# Fitting an antibody to a DUF6471 protein

How does an antibody cover exposed hydrocarbon without stranding the polar groups around it? That was the problem posed by a DUF6471 domain-containing protein from Pseudomonadota. Its binding site mixed greasy helical side chains with charged residues and loops whose backbone needed hydrogen bonds, either from water or from a partner.

The target sequence was: MNEQTWNQRATNLLKSQMVLAGMSYEELIQRLAAIGVDESYKGIANKINRGTFSFVFFMQCMKALGVNEIRL

The starting antibody Fv, with its heavy and light variable domains, was: VH: EVQLVQSGAEVKKPGASVKVSCKASGYSFIPMFIHWVRQAPGQGLEWIGGISPELDDTVYRRKFQGRVTMTADTSTSTVYMELSSLRSEDTAVYYCARAVHRPSFGVWGQGTLVTVSS VL: DVQVTQSPSSLSASVGDRVTITCRSSQSLLFTFGKNGLSWYLHKPGKAPQLLIYEASNRASGVPDRFSGSGSGTDFTLTISSLQPEDFATYYCMQSRYTPLTFGQGTKVEIK

The two are predicted to dock like this:
């Protein structure tokens, strides 16, 4: 499996949690701001779609979504 | 106030496909999260999956993976659910619903009866 | 899959009665920040389901205050303080903490 496919898996994992939570980019940005993480709409959308975001960013998103358990 | 209007009842033979539409109005379509839930005769409610037009992403219940496809048409504010390889046990009323509050389903379409019979 | 089990499966009651329905989850539905991924629905034959309670205890817009929800973690309760004629329906809880989203088997409330 190449690097591009792994990036796509990372994107899908994060987006699936957003779909399940019913959380738009706009709402995710607001919740990230509440925990001290600054993101713009365009910036967060690009970062998530590229699938190269850091694990720290992923953890921040999970905290903002209220997700404390993920199955791979 | 959001409204969801579904396409009409369908009668299908086993092995066919059905495509049910769900048109949204009264709210911005792109950030909506639309889910599909069905109820077979004499049975409870069963979640099928959900779609986000904004994220261009879907989540399907595993038992429907490979038979269900959900799509969105932003120009018409419409979500579609297509279920293929139909069997008699797929006979049900199919509902679309807008997800809110992590989620819960706050607005429901009127339902579409799909009957699968020989 | 996370199972949610309702009790009772059916009940008969009179107008004016207090009705209590329970929903038990096989896993905790508690999110971060103290929210629970549990909702309650009313469903009548030939009509779409109607959201009554979200996040275990919050009444949806337009829902009469005779409906209330309580509980956290694995045990949840829907209470109808004074049953009205329009409340004859099947009631469902749904968990939304884990995929797949799952409904309870339903509780049918009938007139005595």
């Amino acid at each position: 499996m190449n690097e591009q496919t792994w990036n796509q898996r990372a994107t899908n994992l994060l987006k699936s949690q957003m779909v399940l939570a019913g959380m738009s980019y706009e709402e995710l940005i607001q919740r990230l701001a509440a925990i001290g993480v600054d993101e713009s709409y365009k910036g967060i959308a690009n970062k998530i779609n590229r699938g190269t975001f850091s694990f720290v960013f992923f953890m921040q998103c999970m905290k903002a979504l209220g997700v404390n358990e993920i199955r791979l | 106030e959001v409204q969801l209007v579904q396409s009409g009842a369908e009668v299908k033979k086993p092995g066919a496909s059905v495509k049910v539409s769900c048109k949204a109005s009264g709210y911005s379509f792109i950030p909506m999260f639309i889910h599909w839930v069905r109820q077979a005769p004499g049975q409870g409610l069963e979640w099928i999956g959900g779609i986000s037009p904004e994220l261009d992403d879907t989540v399907y219940r595993r038992k429907f993976q490979g038979r269900v496809t959900m799509t969105a048409d932003t120009s018409t504010s419409t979500v579609y659910m297509e279920l293929s390889s139909l069997r008699s046990e797929d006979t049900a009323v199919y509902y679309c619903a807008r997800a809110v509050h992590r989620p819960s389903f706050g607005v429901w379409g009127q339902g579409t009866l799909v009957t699968v019979s020989s | 899959d996370v199972q949610v089990t309702q009790s009772p499966s059916s009940l008969s009651a009179s107008v004016g009665d207090r009705v209590t329905i329970t929903c038990r989850s096989s896993q905790s539905l508690l999110f971060t920040f103290g929210k629970n991924g549990l909702s309650w629905y009313l469903h009548k034959p030939g009509k779409a389901p109607q959201l009554l309670i979200y996040e275990a205890s919050n009444r949806a817009s337009g829902v009469p205050d005779r409906f209330s929800g309580s509980g956290s973690g694995t045990d949840f309760t829907l209470t109808i303080s004074s049953l009205q004629p329009e409340d004859f329906a099947t009631y469902y809880c749904m968990q939304s903490r884990y995929t797949p989203l799952t409904f309870g088997q339903g509780t049918k409330v009938e007139i005595k």

All structures and binding outcomes here came from computation, and none was measured. Residues were numbered sequentially along each chain, not by an antibody convention. Each variant was made from, and compared with, the best design up to that point, called the parent sequence.

## Heavy L55F

We begin in CDR-H2, where heavy Leu55 was swapped for phenylalanine. The leucine had rested against target Lys15, Met18 and Tyr25, and its backbone had hydrogen-bonded to that lysine.

Predicted affinity fell. The complex could not be modelled with confidence, so there were no new contacts to inspect. A rigid ring may have been a poor fit for a space that accommodated a smaller, branched chain. Leucine stayed.

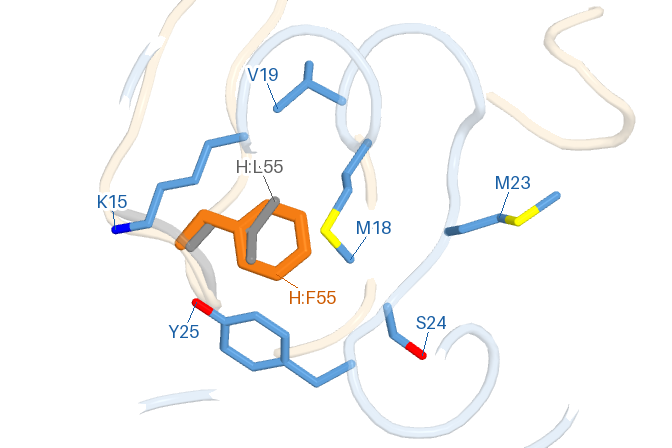
Heavy L55F is shown with the old side chain in gray, the new one in orange, and target residues including Lys15, Met18 and Tyr25 in blue. These views use one predicted model apiece and draw its polar contacts as dashes; the description keeps to bonds found in a majority of the models.

## Heavy F33W

In CDR-H1, heavy Phe33 lay across target Val19, Gly22, Met23 and Ser24, where a helix gave way to a loop. This swap enlarged it to tryptophan.

Computed binding went down, and the swap was dropped. No reliable arrangement of the partners emerged. Tryptophan offers more surface to bury, but that helps only if there is room, and here there may not have been.

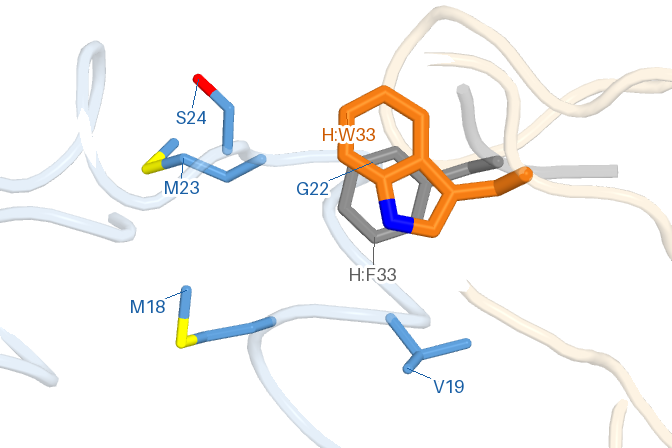
Heavy F33W appears beside target Val19, Gly22, Met23 and Ser24.

## Heavy F33Y

Tyrosine was a subtler swap for heavy Phe33, adding only a hydroxyl to the ring that covered target Val19 and the adjoining loop.

The modelled interaction got weaker, and the parent sequence stood. With no trustworthy structure, the reason remained a guess: the hydroxyl could have crowded the target, or lost its water without finding a partner.

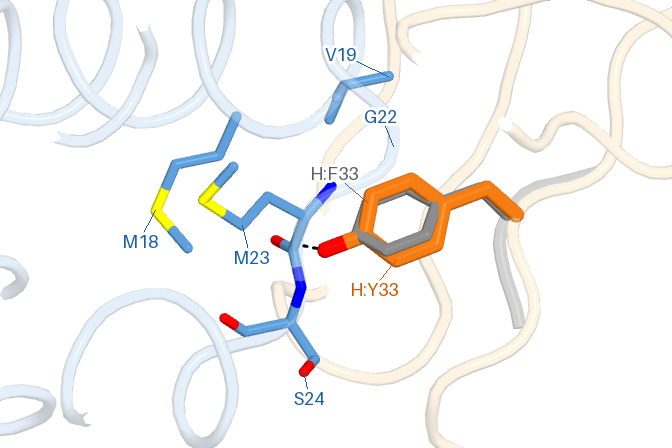
Heavy F33Y is drawn with target Met18, Val19 and Gly22 through Ser24.

## Light T99A

Now to the light chain. In CDR-L3, light Thr99 touched target Leu20, as did heavy Trp47, Val59 and Pro103. Swapping it for alanine removed a hydroxyl and a methyl group.

The modelled interface improved, and light T99A entered the parent sequence. Alanine still reached target Leu20, while in CDR-L1, light Thr32 gained contact with target Asn68 and light Phe33 with target Leu65. A small nonpolar group plausibly suited the leucine better and let the neighbouring loop settle closer.

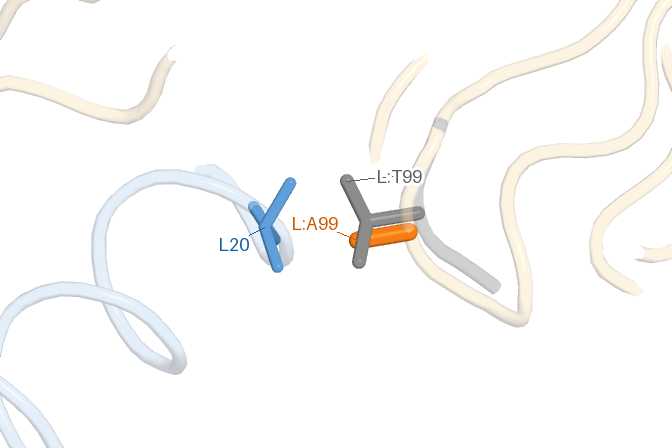
Light T99A is shown next to target Leu20.

## Light R97M

Also in CDR-L3, light Arg97 hydrogen-bonded to target Asn68. A swap to methionine kept a long, flexible chain but removed the charge and the side-chain hydrogen-bond donors.

Predicted affinity was about the same, so arginine remained. Methionine only grazed target Gly66 and Asn68, and light Phe31, Thr32 and Phe33 lost packing against target Gly66, Asn68 and Leu65, respectively. The arginine's hydrogen bond was apparently worth little, perhaps because water could replace it.

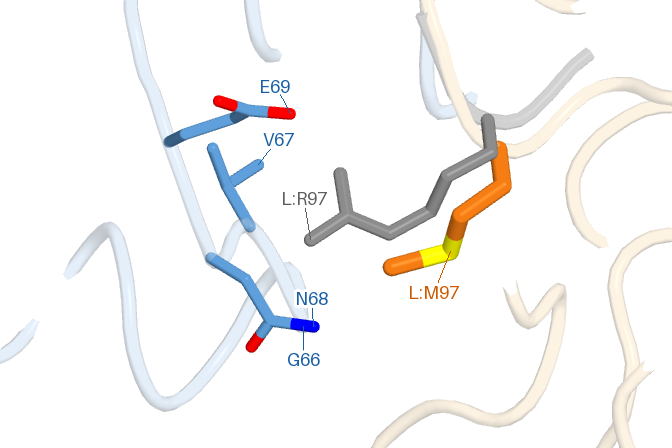
Light R97M appears alongside the target loop from Gly66 to Glu69.

## Heavy F33R

What about a charge at heavy position 33? Arginine replaced the phenylalanine that sat on target Val19 and Gly22 through Ser24.

Computed binding went down sharply, and the variant was set aside. It yielded no dependable model of the complex. Arginine is long and costly to strip of water, so both crowding and burial of its charge could have contributed.

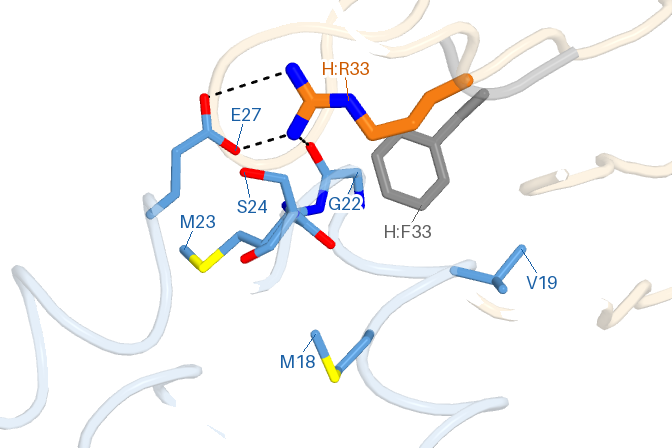
Heavy F33R is shown with target residues including Val19, Gly22, Met23, Ser24 and Glu27.

## Light Y98F

Light Tyr98 in CDR-L3 leaned on target Glu69 and hydrogen-bonded to it. The swap to phenylalanine deleted just the hydroxyl.

The modelled interaction held roughly steady, and tyrosine was kept. The new ring made only glancing contact with the glutamate, and heavy Val59 lost its contact with target Ser16. This hydrogen bond, too, seemed to contribute little, as often happens when both partners are comfortable in water.

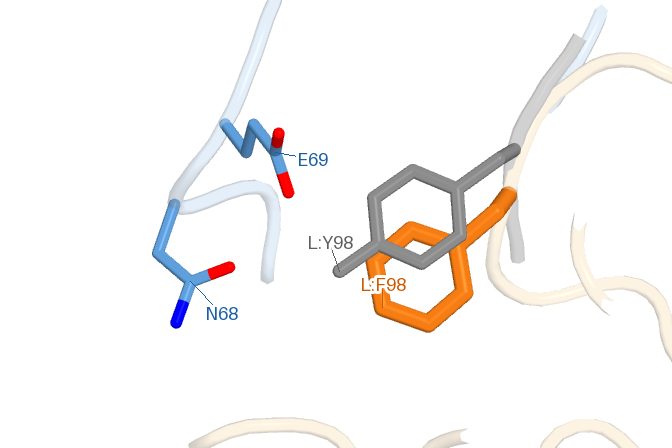
Light Y98F is drawn near target Asn68 and Glu69.

## Light T32I

In CDR-L1, light Thr32 touched target Asn68 and shared a backbone-to-backbone hydrogen bond with target Gly66. Isoleucine preserved its branched shape while making it larger and nonpolar.

Predicted affinity hardly moved, and the swap was not adopted. Isoleucine lay against target Gly66 and Asn68 without the backbone bond, and light Phe33 shifted from target Leu65 to Lys63. The added packing may simply have offset the lost bond.

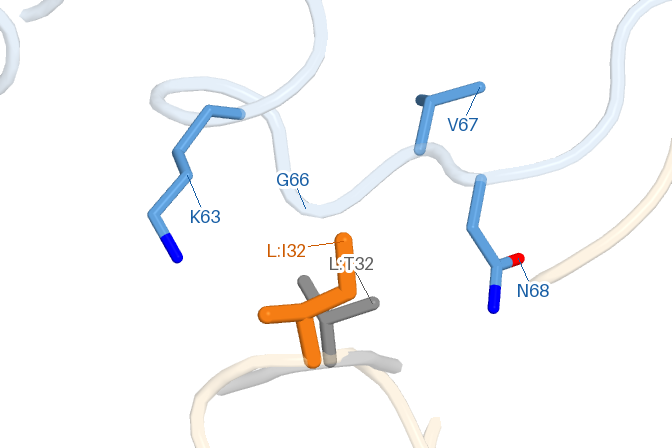
Light T32I appears with target Lys63, Gly66, Val67 and Asn68.

## Heavy H35Y

Heavy His35 in CDR-H1 only just reached target Val19. It was swapped for tyrosine, which carries its polar group farther out.

Computed binding stayed about level, leaving histidine in place. Tyrosine hydrogen-bonded to the backbone of target Val19 and Gly22, and heavy Asp57, Arg102 and Pro103 picked up contacts with target Val19, Met23 and Ala21, respectively. Meanwhile, light Thr32 and Phe33 lost packing on target Leu65, Gly66 and Asn68. Gains on one chain seemed to be paid for on the other.

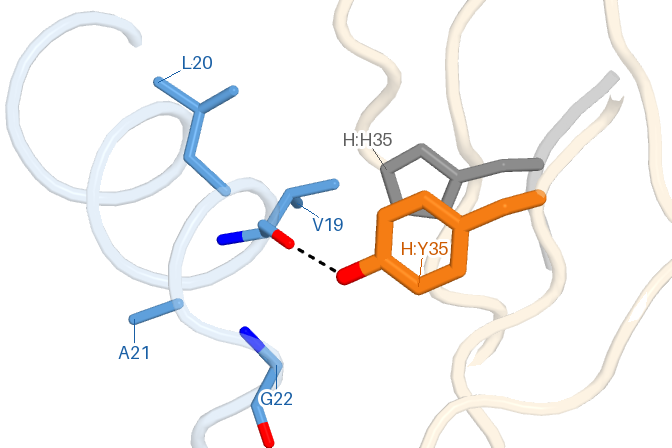
Heavy H35Y is shown beside target Val19, Leu20, Ala21 and Gly22.

## Heavy F33Y alongside light Ala99

Heavy Phe33, still covering target Val19 and Gly22 through Ser24, was again swapped for tyrosine, now in a parent sequence carrying light T99A.

The modelled interface deteriorated badly, and tyrosine was not taken forward. Once more the partners could not be placed with confidence. The light-chain swap had apparently done nothing to make room for a longer side chain here.

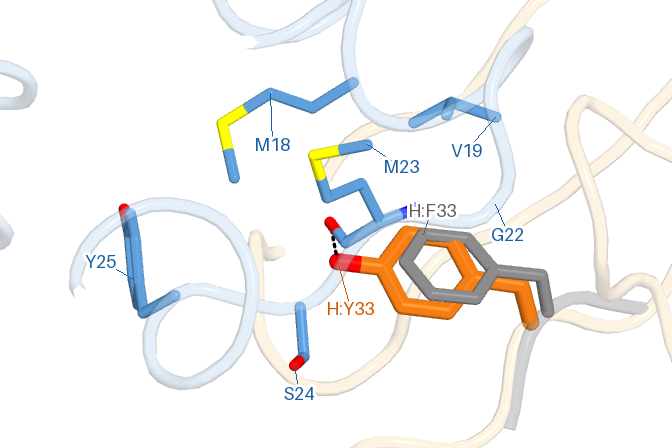
Heavy F33Y is drawn with target Met18, Val19 and Gly22 through Tyr25.

## Light R97Y

Light Arg97, the hydrogen-bond partner of target Asn68, next became tyrosine, which is neutral but can still donate a hydrogen bond.

There was no real change in predicted affinity, and the parent sequence stood. Tyrosine bonded to the backbone of target Asn68, while light Thr32 stopped packing against that residue. The result suggested that positive charge was dispensable at this position.

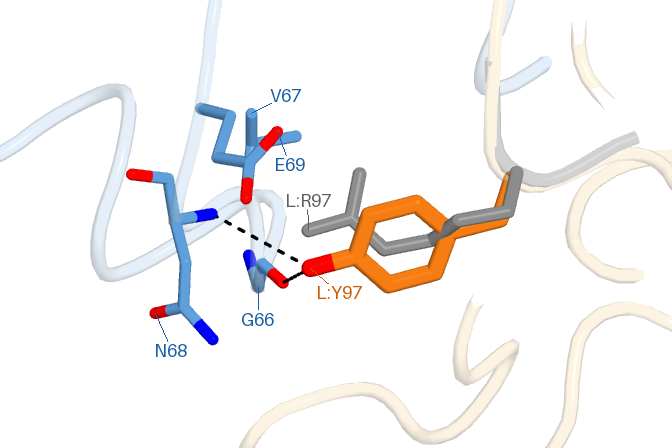
Light R97Y appears near target Gly66, Val67, Asn68 and Glu69.

## Light R97L

Leucine then replaced light Arg97, putting a shorter, purely hydrocarbon chain where the bond to target Asn68 had been.

The modelled interaction was about as strong as before, so arginine again stayed. Leucine found no lasting contact with the target, and light Thr32 and Phe33 lost packing against target Asn68 and Leu65. Heavy Arg102 and Pro103 gained contact with target Ala21, and heavy Arg102 no longer sat close to the similarly charged target Arg31. Those shifts may have compensated, but taken together, the swaps at light position 97 implied that its side chain mattered little.

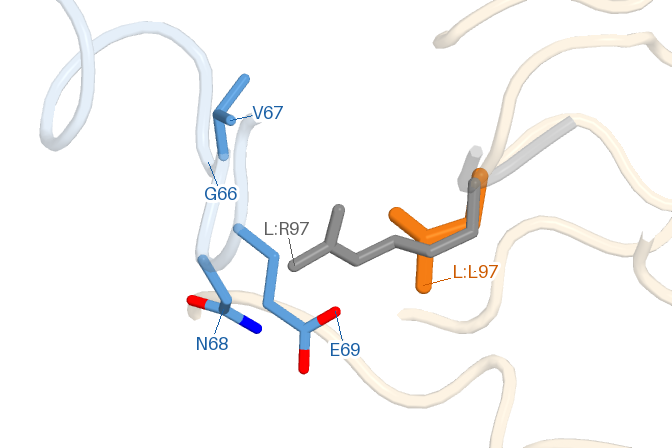
Light R97L is shown with target Gly66 through Glu69.

## Heavy F33V

Back in CDR-H1, heavy Phe33 was swapped for valine. A short, branched side chain thus replaced the ring spanning target Val19, Gly22, Met23 and Ser24.

Predicted affinity rose greatly, and heavy F33V joined light T99A in the parent sequence. Valine kept only the contacts with target Val19 and Gly22. But notice its neighbours: heavy His35 now hydrogen-bonded to the backbone of target Val19 and touched target Leu20, while heavy Pro103 reached target Ala21. Some packing on target Ser16, Leu65 and Asn68 was lost.

The ring had probably been propping the surfaces apart. That reading also fitted tryptophan, tyrosine and arginine, all of them large. A residue can touch a great deal of the target and still be in the way.

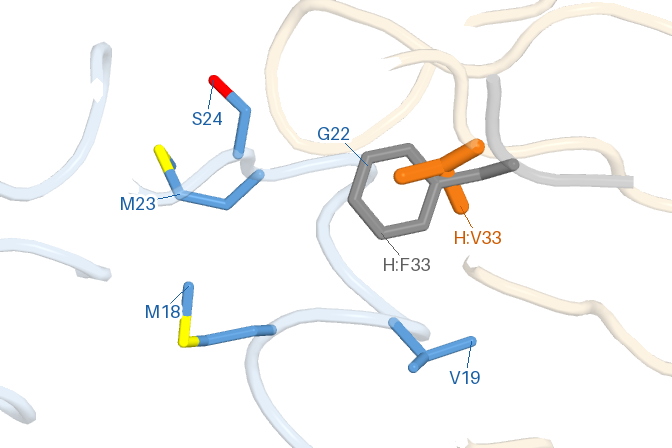
Heavy F33V is drawn beside target Val19, Gly22, Met23 and Ser24.

## Heavy E54W

Heavy Glu54 in CDR-H2 lay against target Tyr25 and Tyr41, hydrogen-bonding to the backbone of the former and also to the latter. It was swapped for tryptophan.

The modelled interaction got much weaker, and glutamate was retained. No convincing bound structure was obtained. An indole cannot accept hydrogen bonds as a carboxylate does, so the swap likely removed a polar anchor while adding awkward bulk.

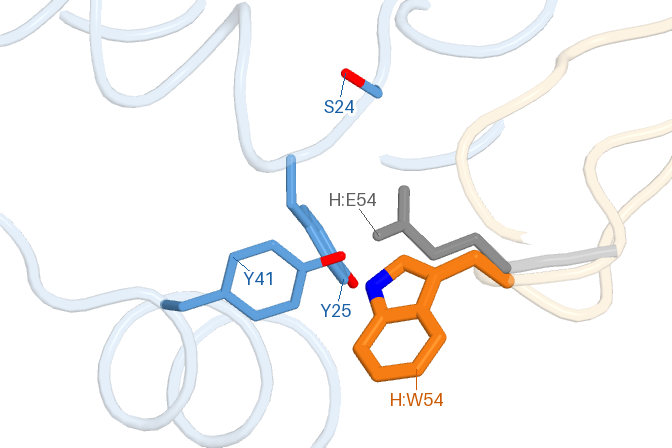
Heavy E54W appears with target Ser24, Tyr25 and Tyr41.

## Heavy A99G

At the base of CDR-H3, heavy Ala99 merely brushed target Gly22. The swap to glycine took away its methyl group.

Computed binding went down steeply, so alanine stayed. The contacts did not explain this: glycine brushed the same residue, and heavy Val59 even regained target Ser16. Perhaps the methyl supported the loop from within, or glycine made the backbone too flexible.

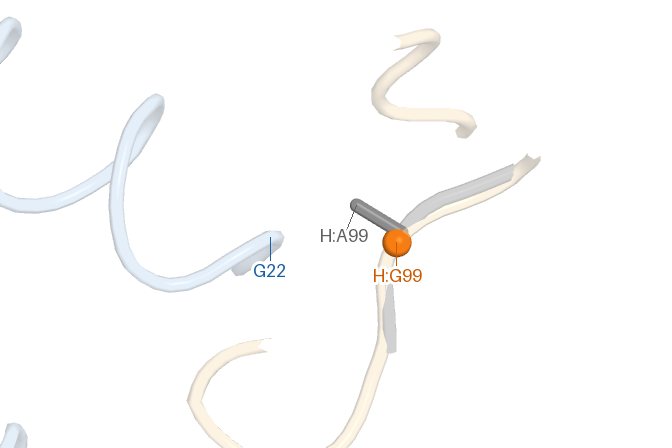
Heavy A99G is shown near target Gly22.

## Light F33D

Light Phe33 in CDR-L1 rested, in this parent sequence, on target Ile35 and Lys63. Aspartate exchanged that ring for a short, negatively charged side chain.

The modelled interface improved, and the swap was kept. Aspartate itself made only faint contact with target Arg31. Nearby, light Phe31 gained packing on target Val67 and light Thr32 formed a backbone-to-backbone bond with target Gly66, while heavy Arg102 met target Ala21. Removing the ring may have let CDR-L1 seat more closely, and a negative charge near the target's arginine may also have helped.

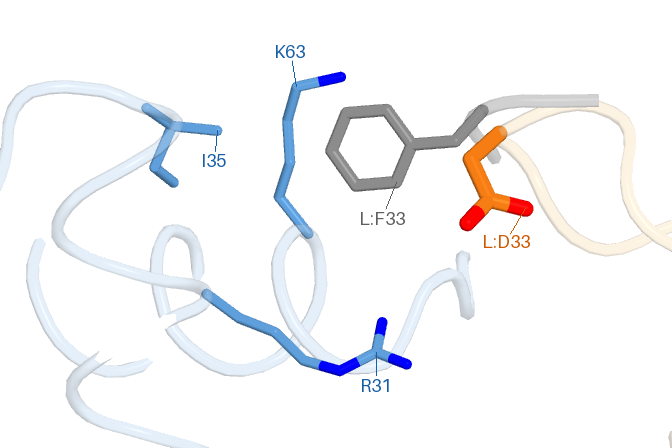
Light F33D is drawn with target Arg31, Ile35 and Lys63.

## Heavy F33V, light F33D and light T99A together

The best design overall carried these three swaps. Its predicted affinity was far above that of the start, and its interface was modelled with confidence.

Its sequence was: VH: EVQLVQSGAEVKKPGASVKVSCKASGYSFIPMVIHWVRQAPGQGLEWIGGISPELDDTVYRRKFQGRVTMTADTSTSTVYMELSSLRSEDTAVYYCARAVHRPSFGVWGQGTLVTVSS VL: DVQVTQSPSSLSASVGDRVTITCRSSQSLLFTDGKNGLSWYLHKPGKAPQLLIYEASNRASGVPDRFSGSGSGTDFTLTISSLQPEDFATYYCMQSRYAPLTFGQGTKVEIK

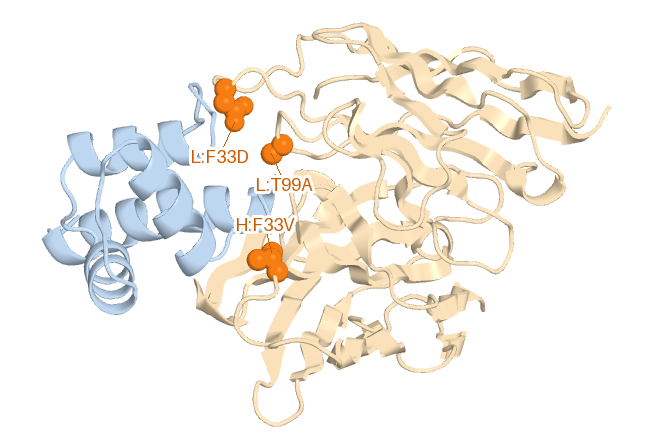
The whole final complex is shown with the target in pale blue, the binder in pale orange, and the side chains that differ from the start as orange spheres.

So what did this target want from a binder? The predictions favored a closely fitted, largely nonpolar cover for target Val19 and Leu20. Heavy Val33 and Val59 met the valine, while heavy His35, Trp47 and Pro103 joined light Ala99 and Leu101 around the leucine. Small nonpolar side chains were preferred at heavy position 33 and light position 99.

Around that core, the predictions favored a hydrogen-bonding glutamate at heavy 54 for target Tyr25 and Tyr41, an aliphatic leucine at heavy 55, and a short acidic residue at light 33, with CDR-L1 lying along the backbone of target Gly66. Light positions 32, 97 and 98, and heavy 35, tolerated the swaps tried without benefiting from them.

The choices to avoid, by these predictions, were bulky side chains at heavy 33, whether aromatic or positively charged, large rings at heavy 54 and 55, and glycine in place of heavy Ala99.